The starting design was a 122-residue nanobody modelled against the Arabidopsis thaliana F-box protein At1g48060. All structures and binding outcomes here were predictions, with no experimental measurements behind them.

Target sequence: MKPQEEEEKNENMARKRSKSSSSLSIPLDIATDIFLRLPAKSVVRFSCVAKHWSSITTAPYFTNSFETRPNLLFFFKEADRFFVVTVPKPNRRPNESVSHTSSQILDSYQTPYPKHSCFTIKTESVHGLICFQRGTKPIVWNPTMRKFKPLRKPDKSWESLTVFLGYDPLERTHKVVAMPCDKASDECRILTLGSADQESWRTVKTNYKHHPSRGNRKNNYGPCRCINGVLYYLAEIDRHRLIGKFAFLGHSNVKNSLPMWVLEGEKKGEWSTYNFLPLSHYDRRLEFHFKLIGITNDGELIYVPNTVFKTFEVIYIDPIRKTFSLVKYEGVADKGFRQRNGLGEDKPLRGIQYSPNHVETLLSL

Starting nanobody: DVQLVESGGGLVQPGGSLRLSCVASGFTFDSYSMGWVRQAPGKGLEWVSDILYRGNDAYADSVKGRFAISRDNAKNTLYLQMNRLKPEDTAVYYCAAQIEITWEGEYQFKYAGQGTQVTVSS

In silico complex, binder last:
């Protein structure tokens, strides 16, 4: 039994009313099975050089069955350009509680950033896609296929909204969920990606009026996660906060520990609190130079540098096994990377956004 | 009680030099990357220079080769030596800890001072 199958079952817990849709499984032949085990870059390359390979690798059965290991994606803007880098999670567990290793990046590229665009960024990667907003217009991004797809506005009368991206494991489709964020509402709009017919928003009623929580900062609508088909997000109902997520990362109010809230089992409303050792437990100096950005699907805490200048190092901590891994990623932030990308050699990279648990997807937008 | 107090600004002719100082208190100075941002009249903030806690420094292209950042961890003091000053360098200079520029282009600091005026004029 694969851990990914366990995760997909856990993501089937859905608050949203979902449409029943499942394709019959198509028997795999040898060629299809071989392609399903290749990296996404290799599959794309084969699709470009042979039409019969393209017909196999673009078929819904293949794209729905394609699996890759999660990685860390990060991206940033510079001079009206959009830079994307993907780095692998360490492949093996260290034999010791502390390890220092080097790794190569998986991929990097740049693309023109739309002029005069101010995207509202959510860094959650959901089954390989990320959703941005430009004002009230959602934009879906597939970093693997390097494609952006603007969507129609969910509602012409909404002056302010936020979008979330979810994945329905039964239908094997992504859903974009839009909600007004100025006033509580018991309606939202849902759009299913990958529909052959058209991009259309449908109205769905929620159980009660609410609106997404804005968080503590402008343009931060709070974290969200899609777990087993259930979209979890912070919300407000009559000035009360609701928290629903597989894991919520706190920057502590408790000395010498970091709280994490974990949803237990399938029963709603059952939460356990786990306290993890802070970064300073492993090395006193690190807490001033690294920041927590997320958690892997395997439960590892991910810390990135506060300043990315000439080196890029990421710390992975397994708080249960009490292991510490520092990985130096070659091919990013260094002189060669900066020269290839037209970046200044003598200034930090700024405004970096990180998406842990990013999987590669071949979904055509 | 965190404080960052800048000093050393003033009026100087083009081609002249100034040395800015920033005395820090109320936090563990040697654990933070420190830097300078500036704000010209009627304009937004502009990053000038950083010095990392390990001593690596970085500069904006507009000041590279003319400005030098340094720190004295024993005195909790950050310095900016500004040479060959130009009228374009006229600004209020702010000392800051952990300078970040968000995706939206907004400046964020863990700590920042009140600033010192530098005027470069004939």
């Amino acid at each position: 039994m694969k851990p990914q199958e366990e995760e997909e079952k856990n993501e089937n817990m859905a608050r949203k009313r979902s449409k029943s849709s499942s394709s019959l499984s198509i028997p795999l032949d040898i060629a299809t099975d071989i392609f399903l085990r290749l990296p996404a870059k290799s599959v794309v390359r084969f699709s470009c050089v042979a039409k019969h390979w393209s017909s196999i690798t673009t078929a819904p059965y293949f794209t729905n069955s394609f699996e890759t290991r999660p990685n860390l994606l990060f991206f940033f803007k510079e001079a009206d350009r959009f830079f994307v880098v993907t780095v692998p999670k360490p492949n093996r567990r260290p034999n010791e509680s502390v390890s220092h290793t080097s790794s190569q990046i998986l991929d990097s590229y740049q693309t023109p950033y739309p002029k005069h665009s101010c995207f509202t960024i959510k860094t959650e990667s959901v089954h390989g896609l990320i959703c941005f907003q430009r004002g009230t217009k959602p934009i879906v991004w597939n970093p693997t296929m390097r494609k952006f797809k603007p969507l129609r506005k969910p509602d012409k009368s909404w002056e302010s909204l936020t979008v979330f991206l979810g994945y329905d494991p039964l239908e094997r489709t992504h859903k974009v969920v839009a909600m007004p964020c100025d006033k509580a509402s018991d309606e939202c709009r849902i759009l299913t990606l990958g529909s052959a017919d058209q991009e259309s928003w449908r109205t769905v009623k929620t159980n009660y009026k609410h609106h997404p929580s804005r968080g503590n900062r402008k343009n931060n609508y709070g974290p969200c996660r899609c777990i087993n088909g259930v979209l979890y997000y912070l919300a407000e109902i009559d000035r009360h906060r609701l928290i629903g997520k597989f894991a919520f990362l706190g920057h502590s109010n408790v000395k010498n520990s970091l709280p994490m809230w974990v949803l237990e089992g399938e029963k709603k409303g059952e939460w356990s609190t786990y306290n993890f050792l802070p970064l300073s437990h492993y090395d006193r100096r690190l807490e001033f130079h690294f920041k927590l950005i997320g958690i892997t699907n395997d439960g590892e805490l991910i810390y990135v540098p506060n300043t990315v200048f000439k080196t890029f190092e990421v710390i992975y901590i397994d708080p249960i096994r009490k292991t510490f891994s520092l990985v130096k990623y070659e091919g990013v932030a260094d002189k060669g990377f900066r020269q290839r990308n037209g970046l200044g050699e003598d200034k930090p990279l700024r405004g970096i956004q990180y998406s842990p648990n990013h999987v590669e997807t071949l979904l055509s937008l | 009680d965190v404080q960052l107090v800048e000093s050393g600004g003033g009026l100087v002719q083009p081609g002249g030099s100034l040395r800015l100082s920033c005395v820090a208190s109320g936090f563990t100075f040697d654990s933070y990357s420190m830097g300078w941002v500036r704000q010209a009249p009627g304009k937004g903030l502009e990053w000038v220079s950083d010095i990392l806690y390990r001593g690596n420094d970085a500069y904006a292209d507009s000041v590279k080769g003319r400005f030098a950042i340094s720190r004295d961890n024993a005195k909790n003091t950050l310095y900016l030596q500004m040479n060959r000053l130009k009228p374009e360098d006229t600004a209020v200079y702010y000392c800051a800890a952990q300078i970040e520029i968000t995706w939206e282009g907004e400046y964020q600091f863990k700590y920042a001072g009140q600033g010192t005026q530098v005027t470069v004029s004939s």

Numbering runs sequentially along each chain, without an antibody scheme. The nanobody's S31 and Y32, in CDR1, lay against the target's helical F288, with binder Y53 on the neighbouring H289. In and around CDR2, L52, N56 and A58 gathered on F309 in a target loop. Binder W47, D50, Y59 and K64 met the target loop running from D346 to R350, with D50 forming a salt bridge to R350. From CDR3, W103 reached a largely aromatic patch that included target F75, F76 and F82.

## Step 1: Y107E

Y107E gave a far worse predicted binder than the starting design, which remained the template, the best design so far. This CDR3 tyrosine had made no consistent contact with the target, yet with glutamate in its place the nanobody could not be positioned reliably. The contacts did not explain the loss, although the aromatic ring may have helped support the loop's shape.

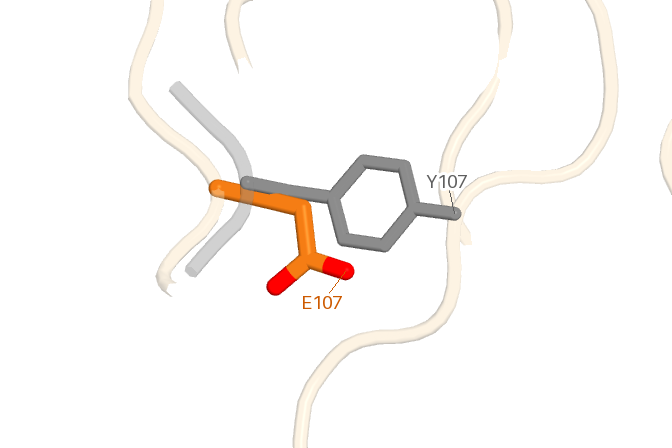
The Y107E site, with the old side chain in gray and the new in orange; target residues, blue in other close-ups, are too distant to be drawn. Here and below, any dashes link polar atoms that lie close in one sampled model; only those that persist from model to model count as bonds in the text.

## Step 2: W103F

Carrying W103F, the nanobody was predicted to bind about as well as the template, and the substitution was not kept. Like tryptophan, phenylalanine rested against target F75, F76, K77, F82 and Q353, and its backbone still hydrogen-bonded to K77. It exchanged target Y113 for F119 and G351, so the smaller ring seemed an adequate partner for this patch. Changes elsewhere were mixed: binder D61 gained a salt bridge to target K347, while binder Q98 lost its hydrogen bond to the target's F288 backbone.

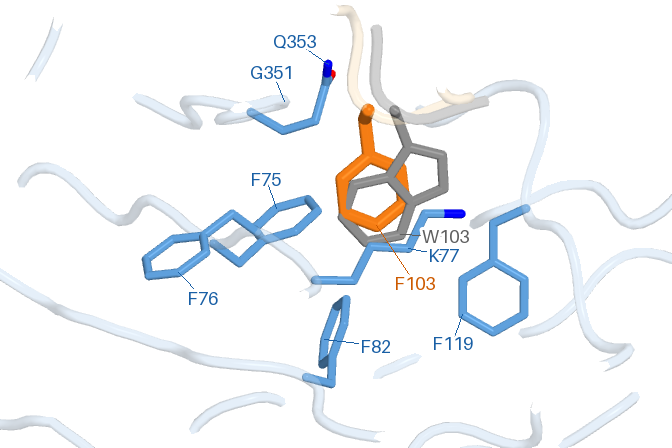
W103F among target F75, F76, K77, F82, F119, G351 and Q353.

## Step 3: L52S and Y107W

Once L52S and Y107W were introduced, the nanobody became a tighter binder in the model, and this variant became the template. Serine 52 kept the leucine's contact with target F309 but gave up T307. Tryptophan 107 reached target R350, where the tyrosine had found no lasting partner. Binder E100 also met target N306, while binder I101 lost its backbone hydrogen bond to target G351.

A broad indole ring suits an arginine side chain, and serine may have eased crowding beside F309. Because the substitutions came together, neither could be given the credit.

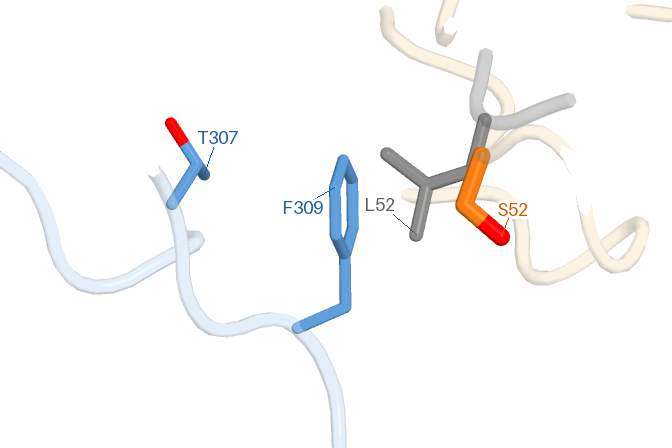
L52S beside target T307 and F309.

## Step 4: S52L and Q98Y

With S52L and Q98Y, the nanobody was predicted to hold the target far less firmly, and both were dropped. In the template, S52 touched target F309, and Q98, at the base of CDR3, hydrogen-bonded to the backbone of target F288. The variant had no dependable binding geometry. A bulky tyrosine may have been unable to reproduce the glutamine's bond, but its effect could not be separated from that of restoring leucine.

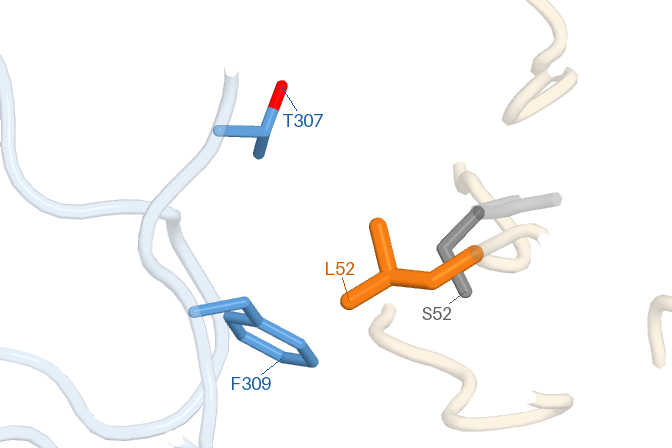
S52L with target T307 and F309.

## Step 5: S52L and W103Y

Against the target, the S52L and W103Y variant performed far worse than the template in the prediction and was set aside. Binder S52 had rested on target F309, while W103 had covered the aromatic patch and hydrogen-bonded to the backbone of target F119. No trustworthy complex emerged to show what replaced those contacts. Leucine 52 was common to this step and the previous one, which made it a suspect, but the starting design had accommodated it, and the tyrosine's hydroxyl might also have fitted poorly.

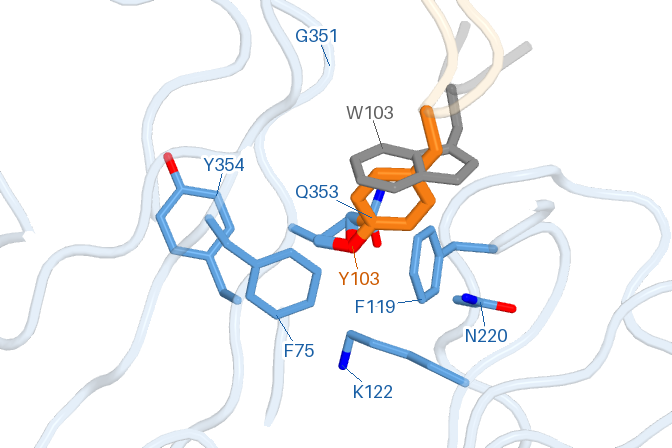
W103Y with nearby target residues including F75, F119, G351 and Q353.

## Step 6: Y32V and Y53H

Y32V with Y53H made for a far worse computed binder, leaving the template unchanged. Binder Y32 had leaned on target F288, and binder Y53 on target R285 and H289. With both replaced, the nanobody's placement became uncertain. The smaller side chains probably covered this helical region less well, though either substitution might have caused most of the loss.

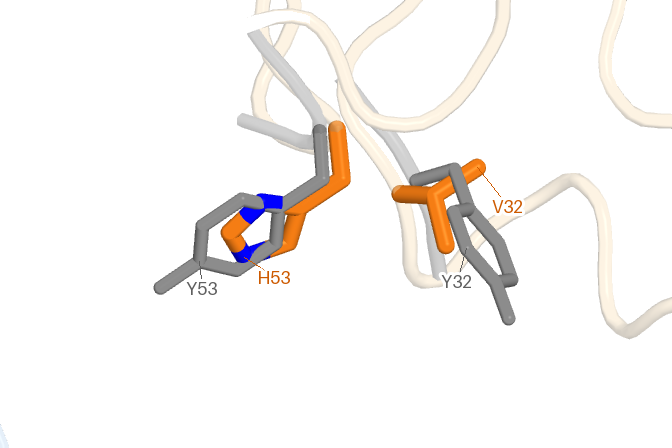
Y32V and Y53H, with the old binder laid onto the new pose and no target residue near enough to draw.

## Step 7: N56D and D57T

Carrying N56D and D57T, the nanobody was expected to be a stronger binder, and both substitutions entered the template. In CDR2, N56 had only grazed target F309 and K310, whereas aspartate settled against F309. Position 57 barely reached target K310 before or after, and farther away binder W103 picked up target I121. The pair shifted a negative charge along by one residue, perhaps to a better place beside the lysine-bearing target loop, but no new salt bridge appeared to support that reading.

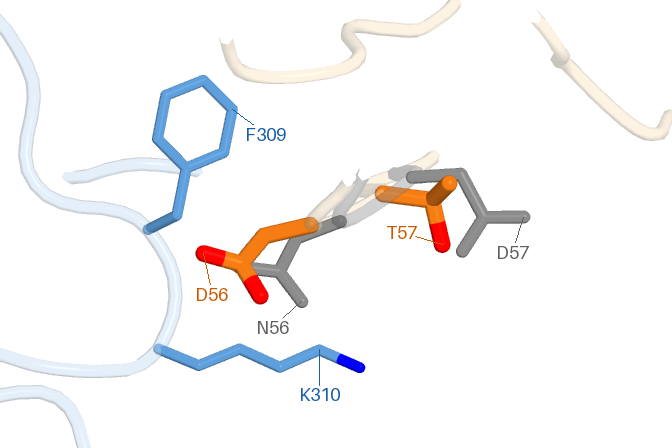
N56D and D57T next to target F309 and K310.

## Step 8: A58N

Once A58N was introduced, predicted binding became far weaker, so alanine stayed. Its methyl group, just beyond CDR2, had been tucked among target F309, D346 and P348. The asparagine variant could not be placed with any certainty. Most likely a larger, polar side chain lacked room where these target loops met.

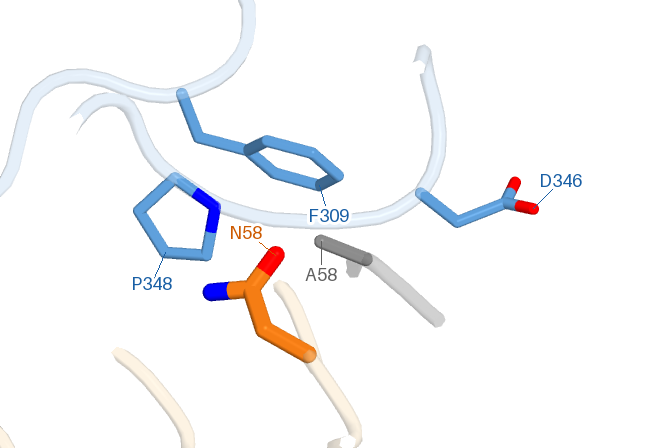
A58N among target F309, D346 and P348.

## Step 9: D30Q

With D30Q, the modelled nanobody probably held the target less firmly, and the template was retained. The CDR1 aspartate had formed a salt bridge with target R284, whereas the neutral glutamine found no regular partner. Binder S31 also lost its hydrogen bond to that arginine. Gains elsewhere, including a hydrogen bond from binder E100 to target T307, apparently did not compensate, suggesting that negative charge near R284 was useful.

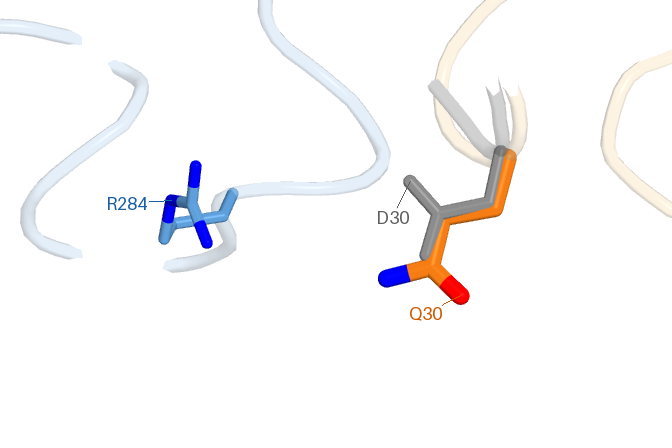
D30Q and target R284.

## Step 10: I101L

The I101L variant performed on par with the template in the calculation and was not carried forward. Both isomers lay against target R350 from CDR3. Leucine restored the backbone hydrogen bond to target G351, while binder S31 lost its bond to target R284 and binder W47 its contact with target K347. Either aliphatic shape seemed to serve.

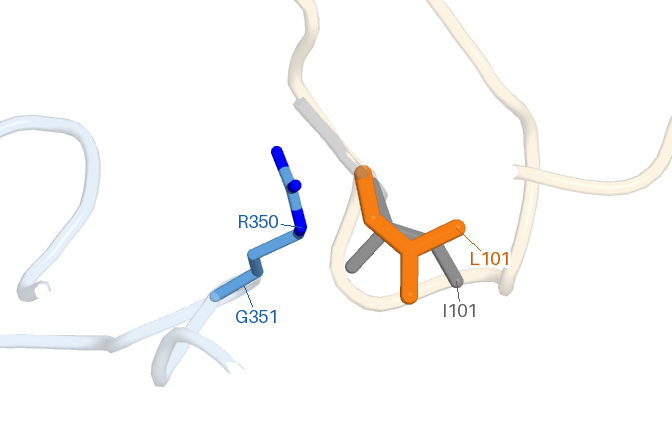
I101L alongside target R350 and G351.

## Step 11: A58G

A58G yielded a slightly better predicted binder and became part of the template. Glycine only brushed target F309, D346 and P348, where alanine had been in close contact. However, neighbouring binder Y59 regained the backbone hydrogen bond to target D346 seen in the starting design, although binder K64 lost a salt bridge to target E345. Removing the methyl group may have let the backbones approach more easily, consistent with asparagine's poor showing here.

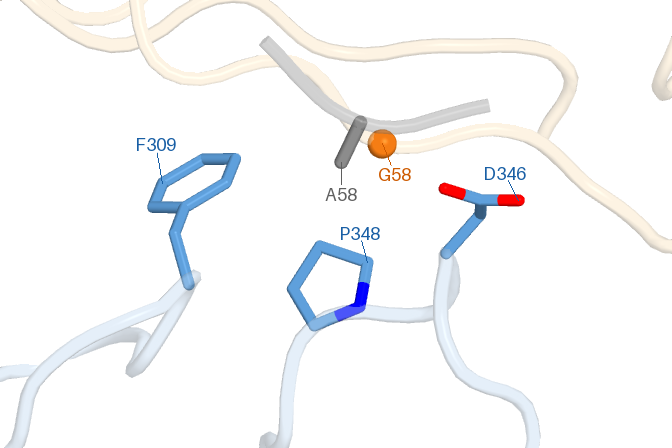
A58G with target F309, D346 and P348.

## Step 12: I51M and W103Q

Carrying I51M and W103Q, the nanobody was predicted to bind much like the template, and neither substitution was kept. Both isoleucine and methionine at 51 hardly reached target F309. Glutamine 103 gave up the tryptophan's contacts with the aromatic patch, but stayed against target Q353 and hydrogen-bonded to the backbone of target G351. Binder E104 also gained a salt bridge to target R217. These polar interactions may have offset the lost packing, and the predictions evidently did not require a ring at 103 in this setting.

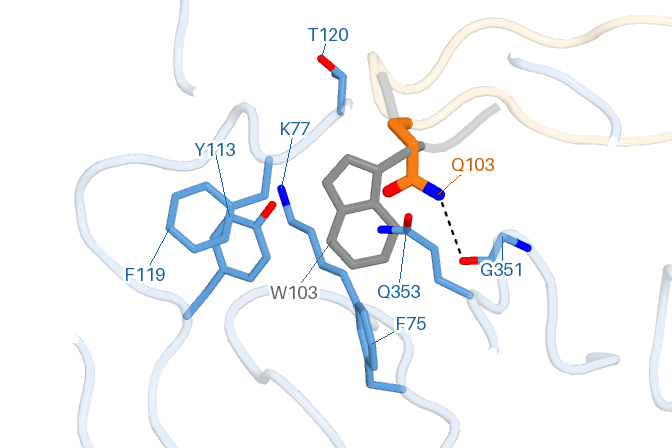
W103Q with surrounding target residues including F75, K77, F119, G351 and Q353.

## Step 13: R54W and W103L

Once R54W and W103L were introduced, the nanobody became a far weaker binder in the model, and the template stood. In CDR2, R54 had hydrogen-bonded to target T311 and formed a salt bridge with target E313; tryptophan instead lay against target H289. Leucine 103 kept target Q353 but left F75, F76 and F82 for F119 and T120. Binder D30 also lost its salt bridge to target R284.

Since W103 had been replaced without cost in some variants, losing the arginine's charge pair was a plausible cause. Leucine could not offer glutamine's side-chain hydrogen bonds, however, and neither substitution was tested alone.

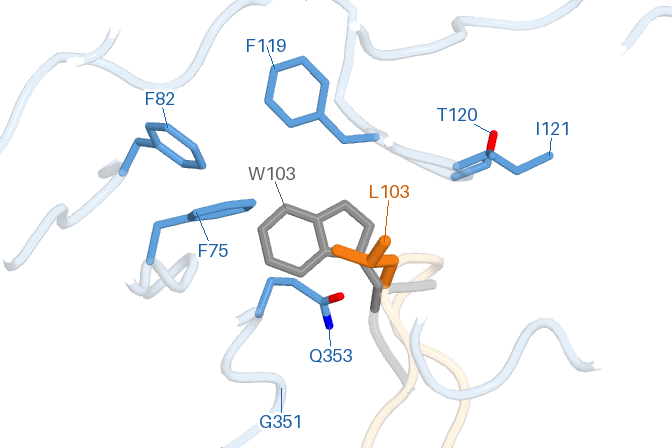
W103L near target residues including F75, F82, F119, T120 and Q353.

## Step 14: S31D and I51L

With S31D and I51L, the nanobody was predicted to hold the target slightly more firmly, and both were kept. Aspartate 31 replaced serine's hydrogen bond to target R284 with a salt bridge, stayed against target R285 and F288, and hydrogen-bonded through its backbone to target H289. Binder D30 lost its own bridge to R284, so the arginine essentially changed partners, which may explain why the gain was small. Leucine 51 made no persistent target contact, though an indirect contribution remained possible.

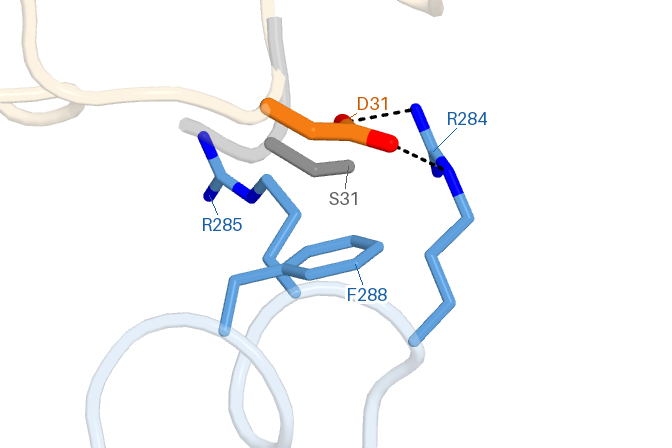
S31D beside target R284, R285 and F288.

## The final design

The variant from step 14 was the best overall and was predicted to bind far better than the start, with a confidently modelled interface. It carried S31D, I51L, L52S, N56D, D57T, A58G and Y107W.

Final nanobody: DVQLVESGGGLVQPGGSLRLSCVASGFTFDDYSMGWVRQAPGKGLEWVSDLSYRGDTGYADSVKGRFAISRDNAKNTLYLQMNRLKPEDTAVYYCAAQIEITWEGEWQFKYAGQGTQVTVSS

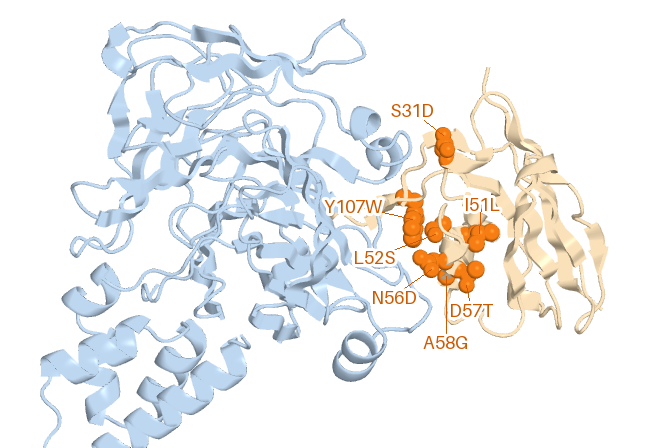
The whole final complex, with the target in pale blue, the binder in pale orange and side chains that differ from the start as orange spheres.

## What this target wants from a binder

The predictions favored an acidic side chain at binder position 30 or 31 facing target R284, with tyrosines at 32 and 53 against target F288 and H289. The best design also retained binder Q98 on the target's F288 backbone, and paired binder R54, D50 and K64 with target E313, R350 and D346, respectively. Around target F309, the preferred combination was compact: serine at 52, aspartate at 56 with threonine beside it, and glycine, narrowly over alanine, at 58. Target R350 was well served by isoleucine or leucine at 101 together with tryptophan at 107. At binder position 103, tryptophan or phenylalanine suited the target's aromatic patch, and glutamine, tested alongside I51M, offered a polar alternative.

The clearest predicted liabilities were asparagine in the cramped space at 58 and glutamate at 107, followed less certainly by loss of the acid facing target R284. The models also argued against shrinking both tyrosines at 32 and 53, combining leucine at 52 with tyrosine at 98 or 103, and pairing R54W with W103L, although those warnings applied to the combinations and did not single out either member.